# A Helical Minibinder Against an MmyB-like Ligand Binding Domain

The target was an MmyB-like transcription regulator ligand binding domain-containing protein from Actinomycetes.

Target sequence: MPGLRRDEVAMLAGISTDYYVRLEQGRERSLSQSVLDGLATALLLDRTAARHLRMLATGEPADEGEPDPSRLSAVRVLLGALTVPALLVNRRLDVVAANTFGTRLHAGLQHRENYARMVFLSPGAREFFTEWPELAECVVASLRAATGTPGLADLVGELAVASAEFSTAWARHGLYEKALDHKLLRHPVAGSLTFDQHVLELPRTGGHRIWAYYPADEATSAALGRLAGYADHS

Starting minibinder, 82 residues: PSPRERFDQKLMFLFRQAAASFLEKIRGAESVEEADELFADFVEFYLYVRDNLADEDLIREADEYYEEVKRAFFERRRELMQ

Backbone model:
Amino acid sequence: MPGLRRDEVAMLAGISTDYYVRLEQGRERSLSQSVLDGLATALLLDRTAARHLRMLATGEPADEGEPDPSRLSAVRVLLGALTVPALLVNRRLDVVAANTFGTRLHAGLQHRENYARMVFLSPGAREFFTEWPELAECVVASLRAATGTPGLADLVGELAVASAEFSTAWARHGLYEKALDHKLLRHPVAGSLTFDQHVLELPRTGGHRIWAYYPADEATSAALGRLAGYADHS
Amino acid sequence: PSPRERFDQKLMFLFRQAAASFLEKIRGAESVEEADELFADFVEFYLYVRDNLADEDLIREADEYYEEVKRAFFERRRELMQ
Repeated sequence: MPGLRRDEVAMLAGISTDYYVRLEQGRERSLSQSVLDGLATALLLDRTAARHLRMLATGEPADEGEPDPSRLSAVRVLLGALTVPALLVNRRLDVVAANTFGTRLHAGLQHRENYARMVFLSPGAREFFTEWPELAECVVASLRAATGTPGLADLVGELAVASAEFSTAWARHGLYEKALDHKLLRHPVAGSLTFDQHVLELPRTGGHRIWAYYPADEATSAALGRLAGYADHS
Repeated sequence: PSPRERFDQKLMFLFRQAAASFLEKIRGAESVEEADELFADFVEFYLYVRDNLADEDLIREADEYYEEVKRAFFERRRELMQ
């Protein structure tokens, strides 16, 4: 049956699964407002669950391909709720989704659909990413770790032809991973920005990650306010 | 801290940010349809988070956020229907 599992309905209603089963059987008649509100919540979600079940009928493999769209739906919701720049990035470094702040932060660059293209091929990338050499190494390491992912070889081939710096770094880079915990940027409108980057790898999504950029100082916080207003007029 | 503990802490940090944002948006909703869509989105994310947390204290904290947002939603929904 499409919809929520009994344990999920019970959890949303704040009752045990056994109590919910008795309720379904008509054996319980006195329900608190909290329980009624929780059951109404389950009814609202029933529409959403039906959409997800139709998508699951495609039969896509979970461990090697694109993740279940229902799992990405919840993550897209998170991105929209955040008040800092945030991206959803897959193993190939495709930017699968971005919130408004994330889009505005990168609006001056080309190739915004893929972070590796953005770093290696976008004019002005070295000015925008002030720690470009360290970032370039992290990007290459990330792509190396994604070896075997469908579509990666085509991307690597493209980058190697288009960028001598990429080709050189790719040829010598091992599987050692290194992460930048911060980003120093020089934005054409907002100026100098310093972020603490939070990276969360999402389980059972085929290696999708959330990149969230938290201002490291008050100057960057203030600059984000200016950036939020900027995109409304361009 | 173990990798599992680090994951739970990072996920919960993001969930707290999202929960605060949804609470504010629901309280400011201007129609029943807007409130319903916001709450359905929040609950979808809450269920995802709950399925992926292992720490019992963090799960309990997430449940408390759910109850708070739920209360605000039904209060706002009633206001809009008057």

The site comprised a helical stretch of the target from Ser70 to Ala81, the adjoining Leu82, strands carrying His198, Leu200 and Tyr214, and a loop from Leu202 to Arg204. The binder's first helix lay across the strands and reached Ala81, while its second ran along the target helix. All structures and outcomes described here were computed from models of the interface, and none was measured. Each variant was made from, and compared with, the best design so far.

## K10E and E44L

Binder Lys10, in the first helix, donated a hydrogen bond to the backbone of target Val199. Binder Glu44, in the second, touched target His52, Ser73 and Ala74, hydrogen bonding to the serine. Changing both was predicted to be tolerated, without gain, and the starting design was kept.

Glu10 bonded to target His198 instead, Leu44 stayed against Ser73 and Ala74, and binder Lys70 reached target Leu4. The new contacts may have offset those lost.

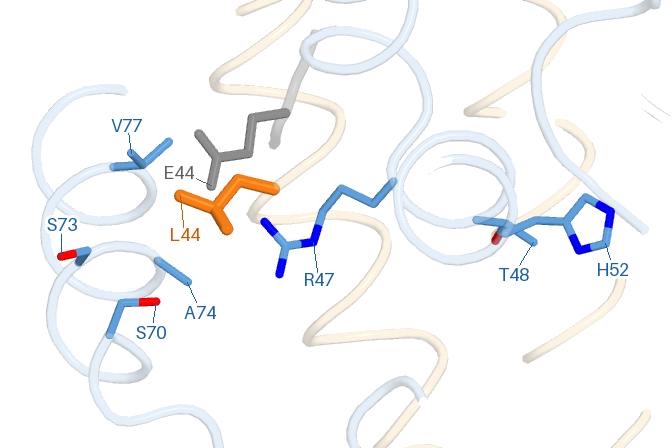
E44L, with the old side chain in gray, the new one in orange and target residues, including His52, Ser73 and Ala74, in blue. Dashes in these pictures mark polar contacts in a single prediction; some don't hold up in repeat predictions, and the text doesn't count them.

## N52E and E67M

Binder Asn52, in the second helix, only grazed target Pro203 and Arg204, while Glu67, in the third, had no lasting contact with the target. The pair of changes was predicted to stabilize the complex greatly, and both were carried forward.

Glu52 formed salt bridges with target Arg71 and Arg204, whereas Met67 found no partner. A longer, negatively charged side chain linking two arginines is the likely explanation, although neither change was tested alone.

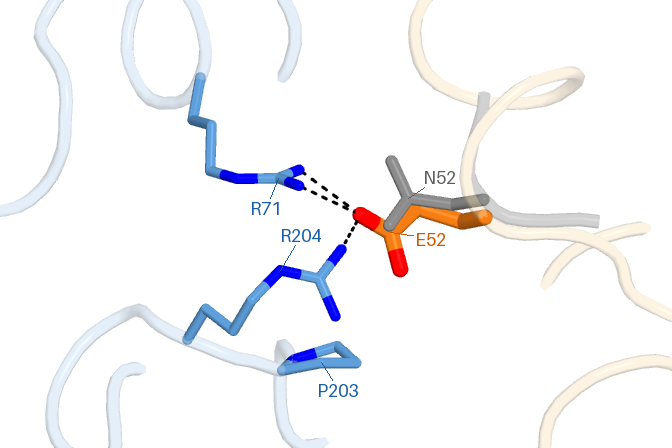
N52E beside target Arg71, Pro203 and Arg204.

## M67E and F74E

In the binder's third helix, Met67 lay free of the target, and Phe74 now rested on target Asp37 and Thr41. Placing glutamate at both positions was computed to be favorable. This became the best design so far, with position 67 back to its starting residue.

Neither glutamate held a target contact. The binder shifted, and its Asp36 left target Leu44. Giving up peripheral contacts may have let the main interface settle better, but the contacts alone do not explain the gain.

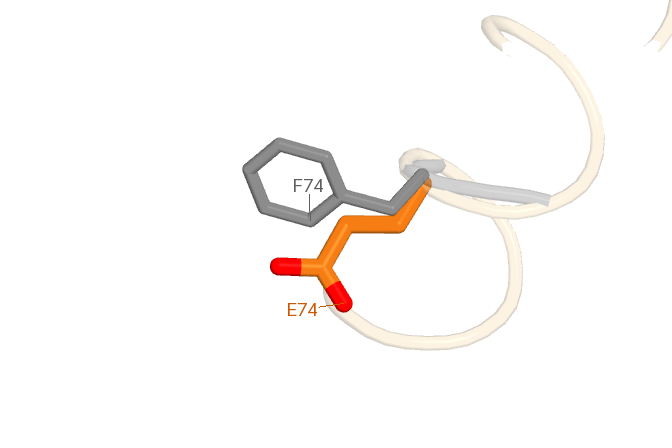
F74E, with the old binder laid onto the new pose and no target residue near enough to draw.

## F73Y

Binder Phe73, also in the third helix, made no persistent contact with the target. Adding a hydroxyl to its ring was predicted to be neutral, and the change was not kept. Although the pose moved, Tyr73 likewise stayed out of the interface, which probably explains the indifference.

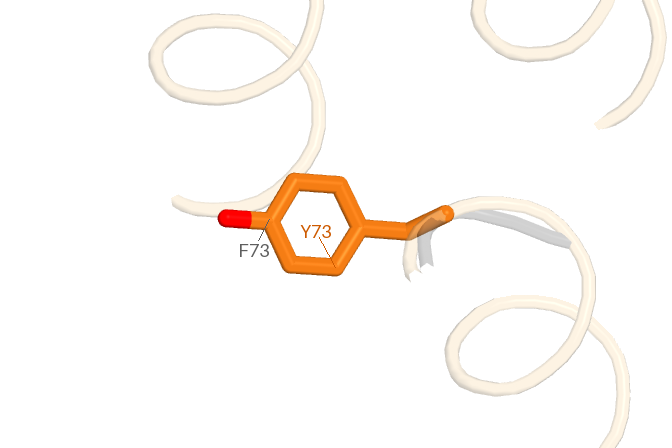
F73Y, with the old binder overlaid on the new pose and no target residue within drawing range.

## Y48R

Binder Tyr48, in the second helix, lay against target Arg71, Ala74 and Val75. Arginine here was predicted to be severely damaging, so tyrosine stayed.

The variant could not be placed reliably on the target, leaving no new contacts to interpret. Plausibly, the change removed an aromatic cover from two small nonpolar residues while bringing a positive charge toward Arg71.

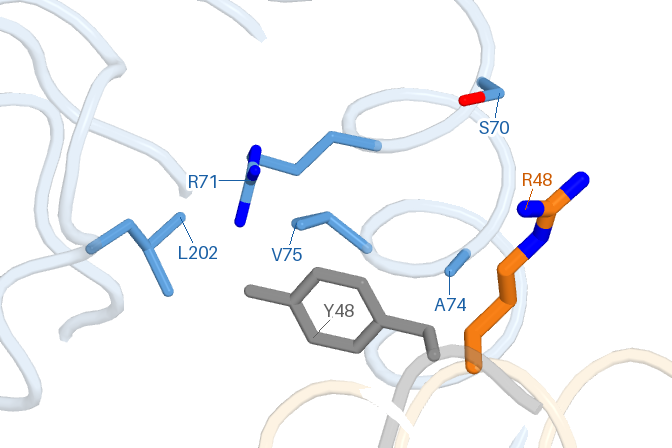
Y48R with target Arg71, Ala74, Val75 and Leu202.

## L14H

Binder Leu14, in the first helix, sat among target Leu78, Leu82, Leu200 and Ile210. With histidine in its place, the design was much less likely to bind, by the model, and was set aside.

His14 touched Leu78 and Leu200 and hydrogen bonded to target Tyr214, but lost Leu82 and Ile210. Binder Lys10 also came away from Leu200. The new bond apparently could not repay the cost of burying a polar ring in an aliphatic pocket.

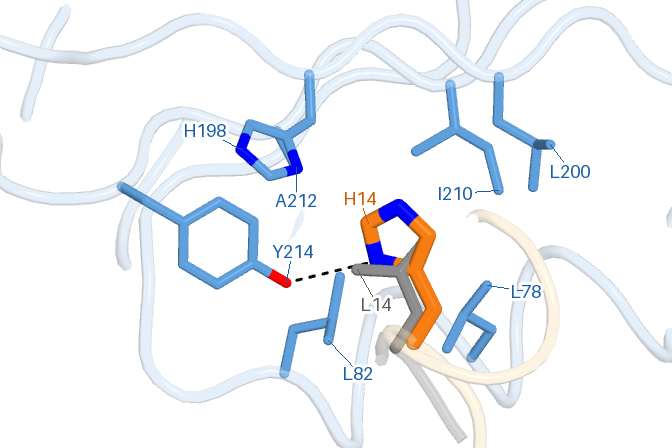
L14H among target Leu78, Leu82, Leu200, Ile210 and Tyr214.

## F7Y and E44D

Binder Phe7, early in the first helix, covered target Leu200 and Pro203. Binder Glu44 touched target Ala74 and bonded to Ser73. Together, these conservative changes were predicted to destabilize the complex greatly, and neither was retained.

In the shifted pose, Tyr7 kept the same partners, but Asp44 had no stable contact. Aspartate, shorter by a methylene, may have failed to reach the target helix, or the tyrosine hydroxyl may have suited its nonpolar surroundings poorly. The variant did not separate these possibilities.

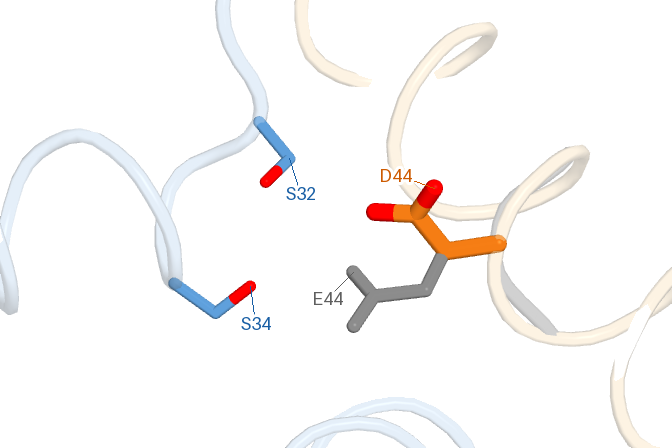
E44D near target Ser32 and Ser34, with the old binder laid onto the new pose.

## F13L

From the first helix, binder Phe13 leaned on target His198 and Tyr214. Its replacement by leucine was computed to be strongly unfavorable, and phenylalanine remained.

Leu13 scarcely reached either ring, and the binder moved, its Gln17 gaining a hydrogen bond to Tyr214. Hydrophobicity alone seemed insufficient here: the two target rings probably favor a broad, flat aromatic partner.

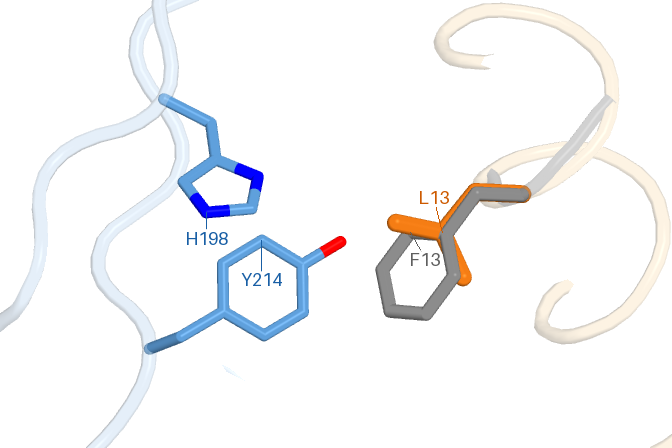
F13L beside target His198 and Tyr214, with the old binder superposed on the new pose.

## F45L

From the second helix, binder Phe45 leaned on target Val77 and Leu78. Its replacement by leucine was predicted to be highly advantageous, and the variant became the best design so far.

Leu45 kept both partners while the pose adjusted, and binder Gln17 gained a hydrogen bond to target Tyr214. The smaller side chain may have fitted this aliphatic surface better and let the helices seat more closely. The Gln17 bond was no guarantee of improvement, since it had also appeared with F13L.

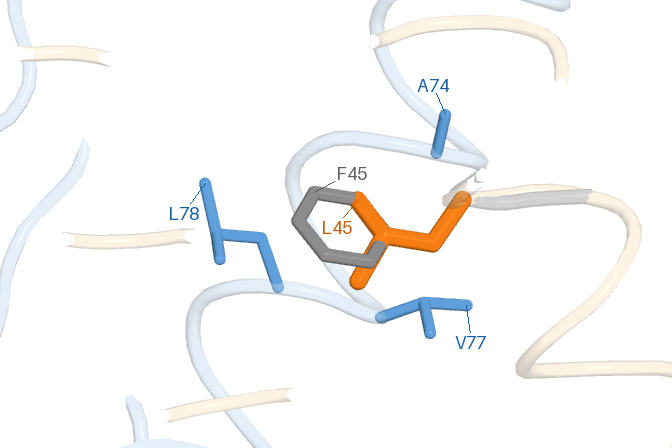
F45L against target Ala74, Val77 and Leu78, with the old binder laid onto the new pose.

## Q17D and E44L

Binder Gln17, in the first helix, touched target Leu82 as well as bonding to Tyr214, and binder Glu44 still met target Ser73 and Ala74. The double change left the design about as likely to bind, by the model, and was not adopted.

Asp17 kept its partners and added a hydrogen bond to target Thr83, while Leu44 preserved the packing without the Ser73 bond. As the pose shifted, binder Leu14 gained target Leu200 and Tyr214, and binder Lys10 lost Leu200. These exchanges may have roughly cancelled.

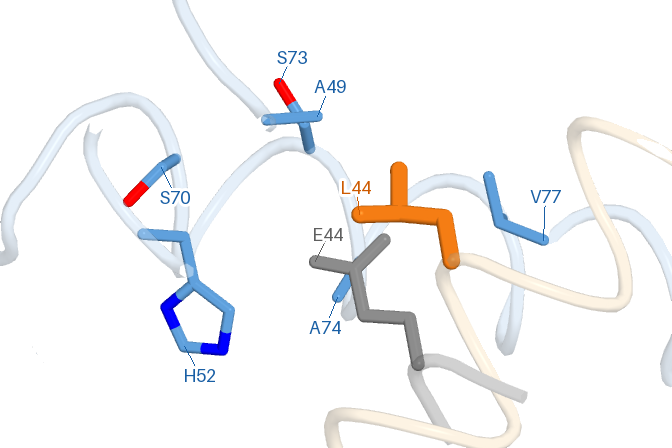
E44L with target His52, Ser70, Ser73, Ala74 and Val77.

## F13V and A18F

In the first helix, binder Phe13 lay on target His198 and Tyr214, and binder Ala18 lightly brushed target Leu78 and Ala81. Shrinking the former while enlarging the latter was predicted to be very damaging, and the variant was dropped.

No dependable pose emerged. Loss of the ring at position 13 would fit the F13L result, but a bulky Phe18 could also have crowded the target helix.

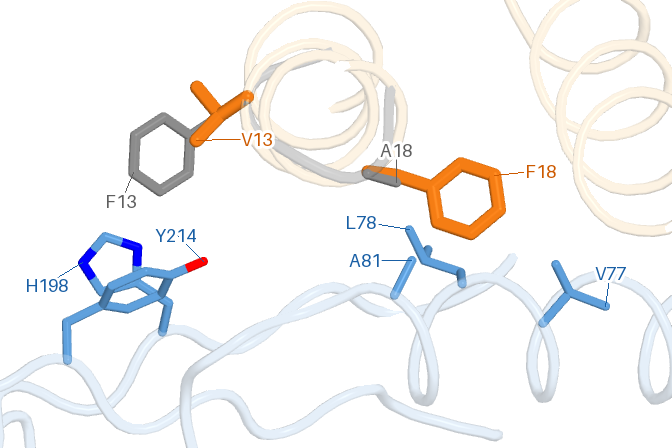
A18F and F13V laid onto the earlier design's pose, with target Val77, Leu78, Ala81, His198 and Tyr214.

## D41E

Binder Asp41, in the second helix, rested against target Val77. Lengthening it to glutamate was computed to be neither favorable nor unfavorable, so aspartate was kept. Despite a shift in pose, Glu41 met the same valine, and the extra reach apparently offered its charge nothing new.

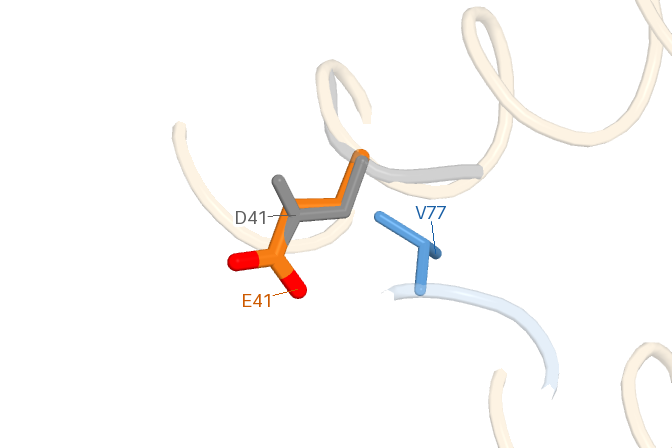
D41E next to target Val77.

## K25Q and K70R

Binder Lys25, late in the first helix, hydrogen bonded to the backbone of target Gly80, while Lys70, in the third, had no regular target partner. The changes were predicted to be tolerated but brought no advantage, and neither went forward.

The binder shifted, and neither Gln25 nor Arg70 engaged the target consistently. The Gly80 bond therefore seemed dispensable, perhaps because water readily replaces such bonds at an interface's rim.

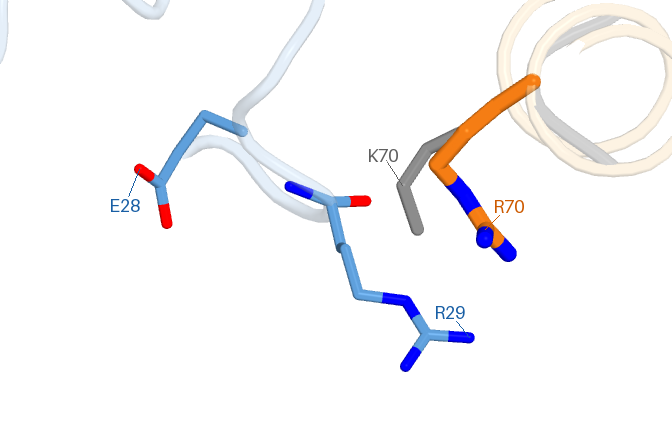
K70R near target Glu28 and Arg29, with the old binder overlaid on the new pose.

## F22Q

Binder Phe22, in the first helix, spanned target Val77 and Ala81. Glutamine was predicted to leave the stability of the complex about unchanged, and the best design so far stood.

Gln22 retained only Ala81 in an altered pose. This ring seemed to matter less than that of Phe13, possibly because it occupied a more exposed edge.

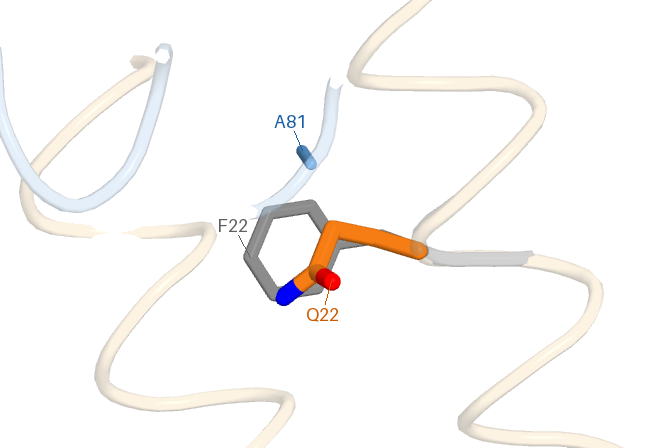
F22Q beside target Ala81, with the old binder superposed on the new pose.

## E44H and Y48R

Binder Glu44 contacted target Ser73 and Ala74, and one turn along, binder Tyr48 covered target Arg71, Ala74 and Val75. Changing both was predicted to destabilize the complex, and both original residues were retained.

In a shifted pose, His44 hydrogen bonded to target Ser73 and the backbones of Glu24 and Ala74, and also touched Gln25 and Gly26. Arg48 lost Val75 and lay against the like-charged Arg71, while binder Arg50 approached target Arg47. Repulsion and lost aromatic packing probably outweighed the added bonds, consistent with the result for Y48R alone.

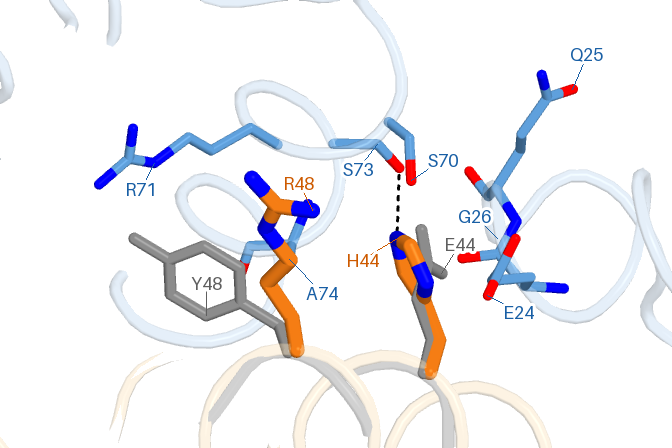
E44H and Y48R with target Glu24, Arg71, Ser73 and Ala74, the old binder laid onto the new pose.

## K10Q and A35L

Binder Lys10 bonded to the backbone of target Val199 and touched Leu200, while binder Ala35, in the second helix, had no sustained contact. By the model, the variant was about as likely to bind as before, and it was not taken up.

The pose moved, but Gln10 reproduced the lysine's contacts and Leu35 remained unengaged. As with K10E, a positive charge at position 10 appeared unnecessary.

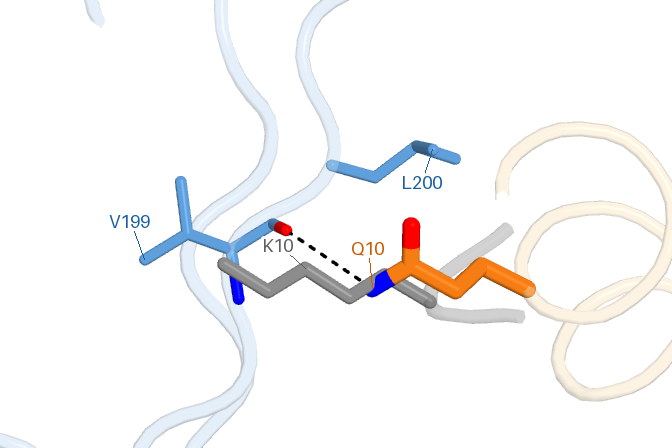
K10Q beside target Val199 and Leu200.

## The overall best design

The best design was the F45L variant, which differed from the start by F45L, N52E and F74E. It was far more likely to bind than the starting design, by the model, and its interface was predicted with confidence.

Final sequence: PSPRERFDQKLMFLFRQAAASFLEKIRGAESVEEADELFADFVELYLYVRDELADEDLIREADEYYEEVKRAFEERRRELMQ

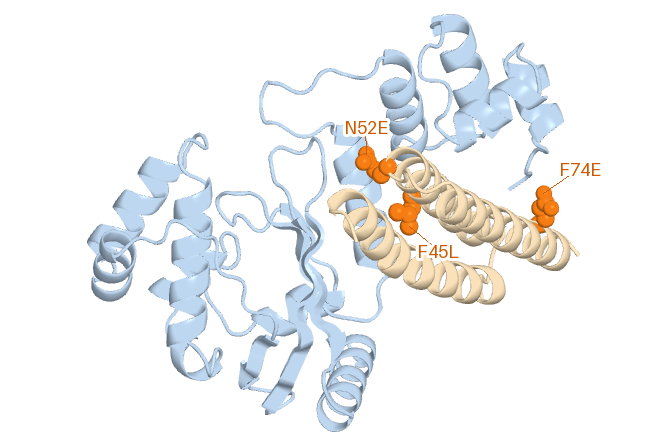
The whole final complex, with the target in pale blue, the binder in pale orange and the side chains changed by F45L, N52E and F74E as orange spheres.

## What the target wants from a binder

The predictions favored a nonpolar core matched in shape to the target: binder Leu14 in the pocket around target Leu78, Leu82 and Ile210, an aromatic ring at 13 against target His198 and Tyr214, tyrosine at 48 over target Ala74 and Val75, and leucine rather than phenylalanine at 45. Binder Phe7 and Leu11 covered target Leu200. Beside this core, they favored glutamate at 52 between target Arg71 and Arg204, although that change, like F74E, was never isolated.

Binder positions 10, 17, 22, 25 and 41 accepted the polar replacements tried, and position 44 accommodated either glutamate or leucine. The predictions argued against a polar ring at 14, a smaller aliphatic residue at 13, arginine at 48, and the pairings of F7Y with E44D and F13V with A18F. Added hydrogen bonds did not make up for disturbing the core.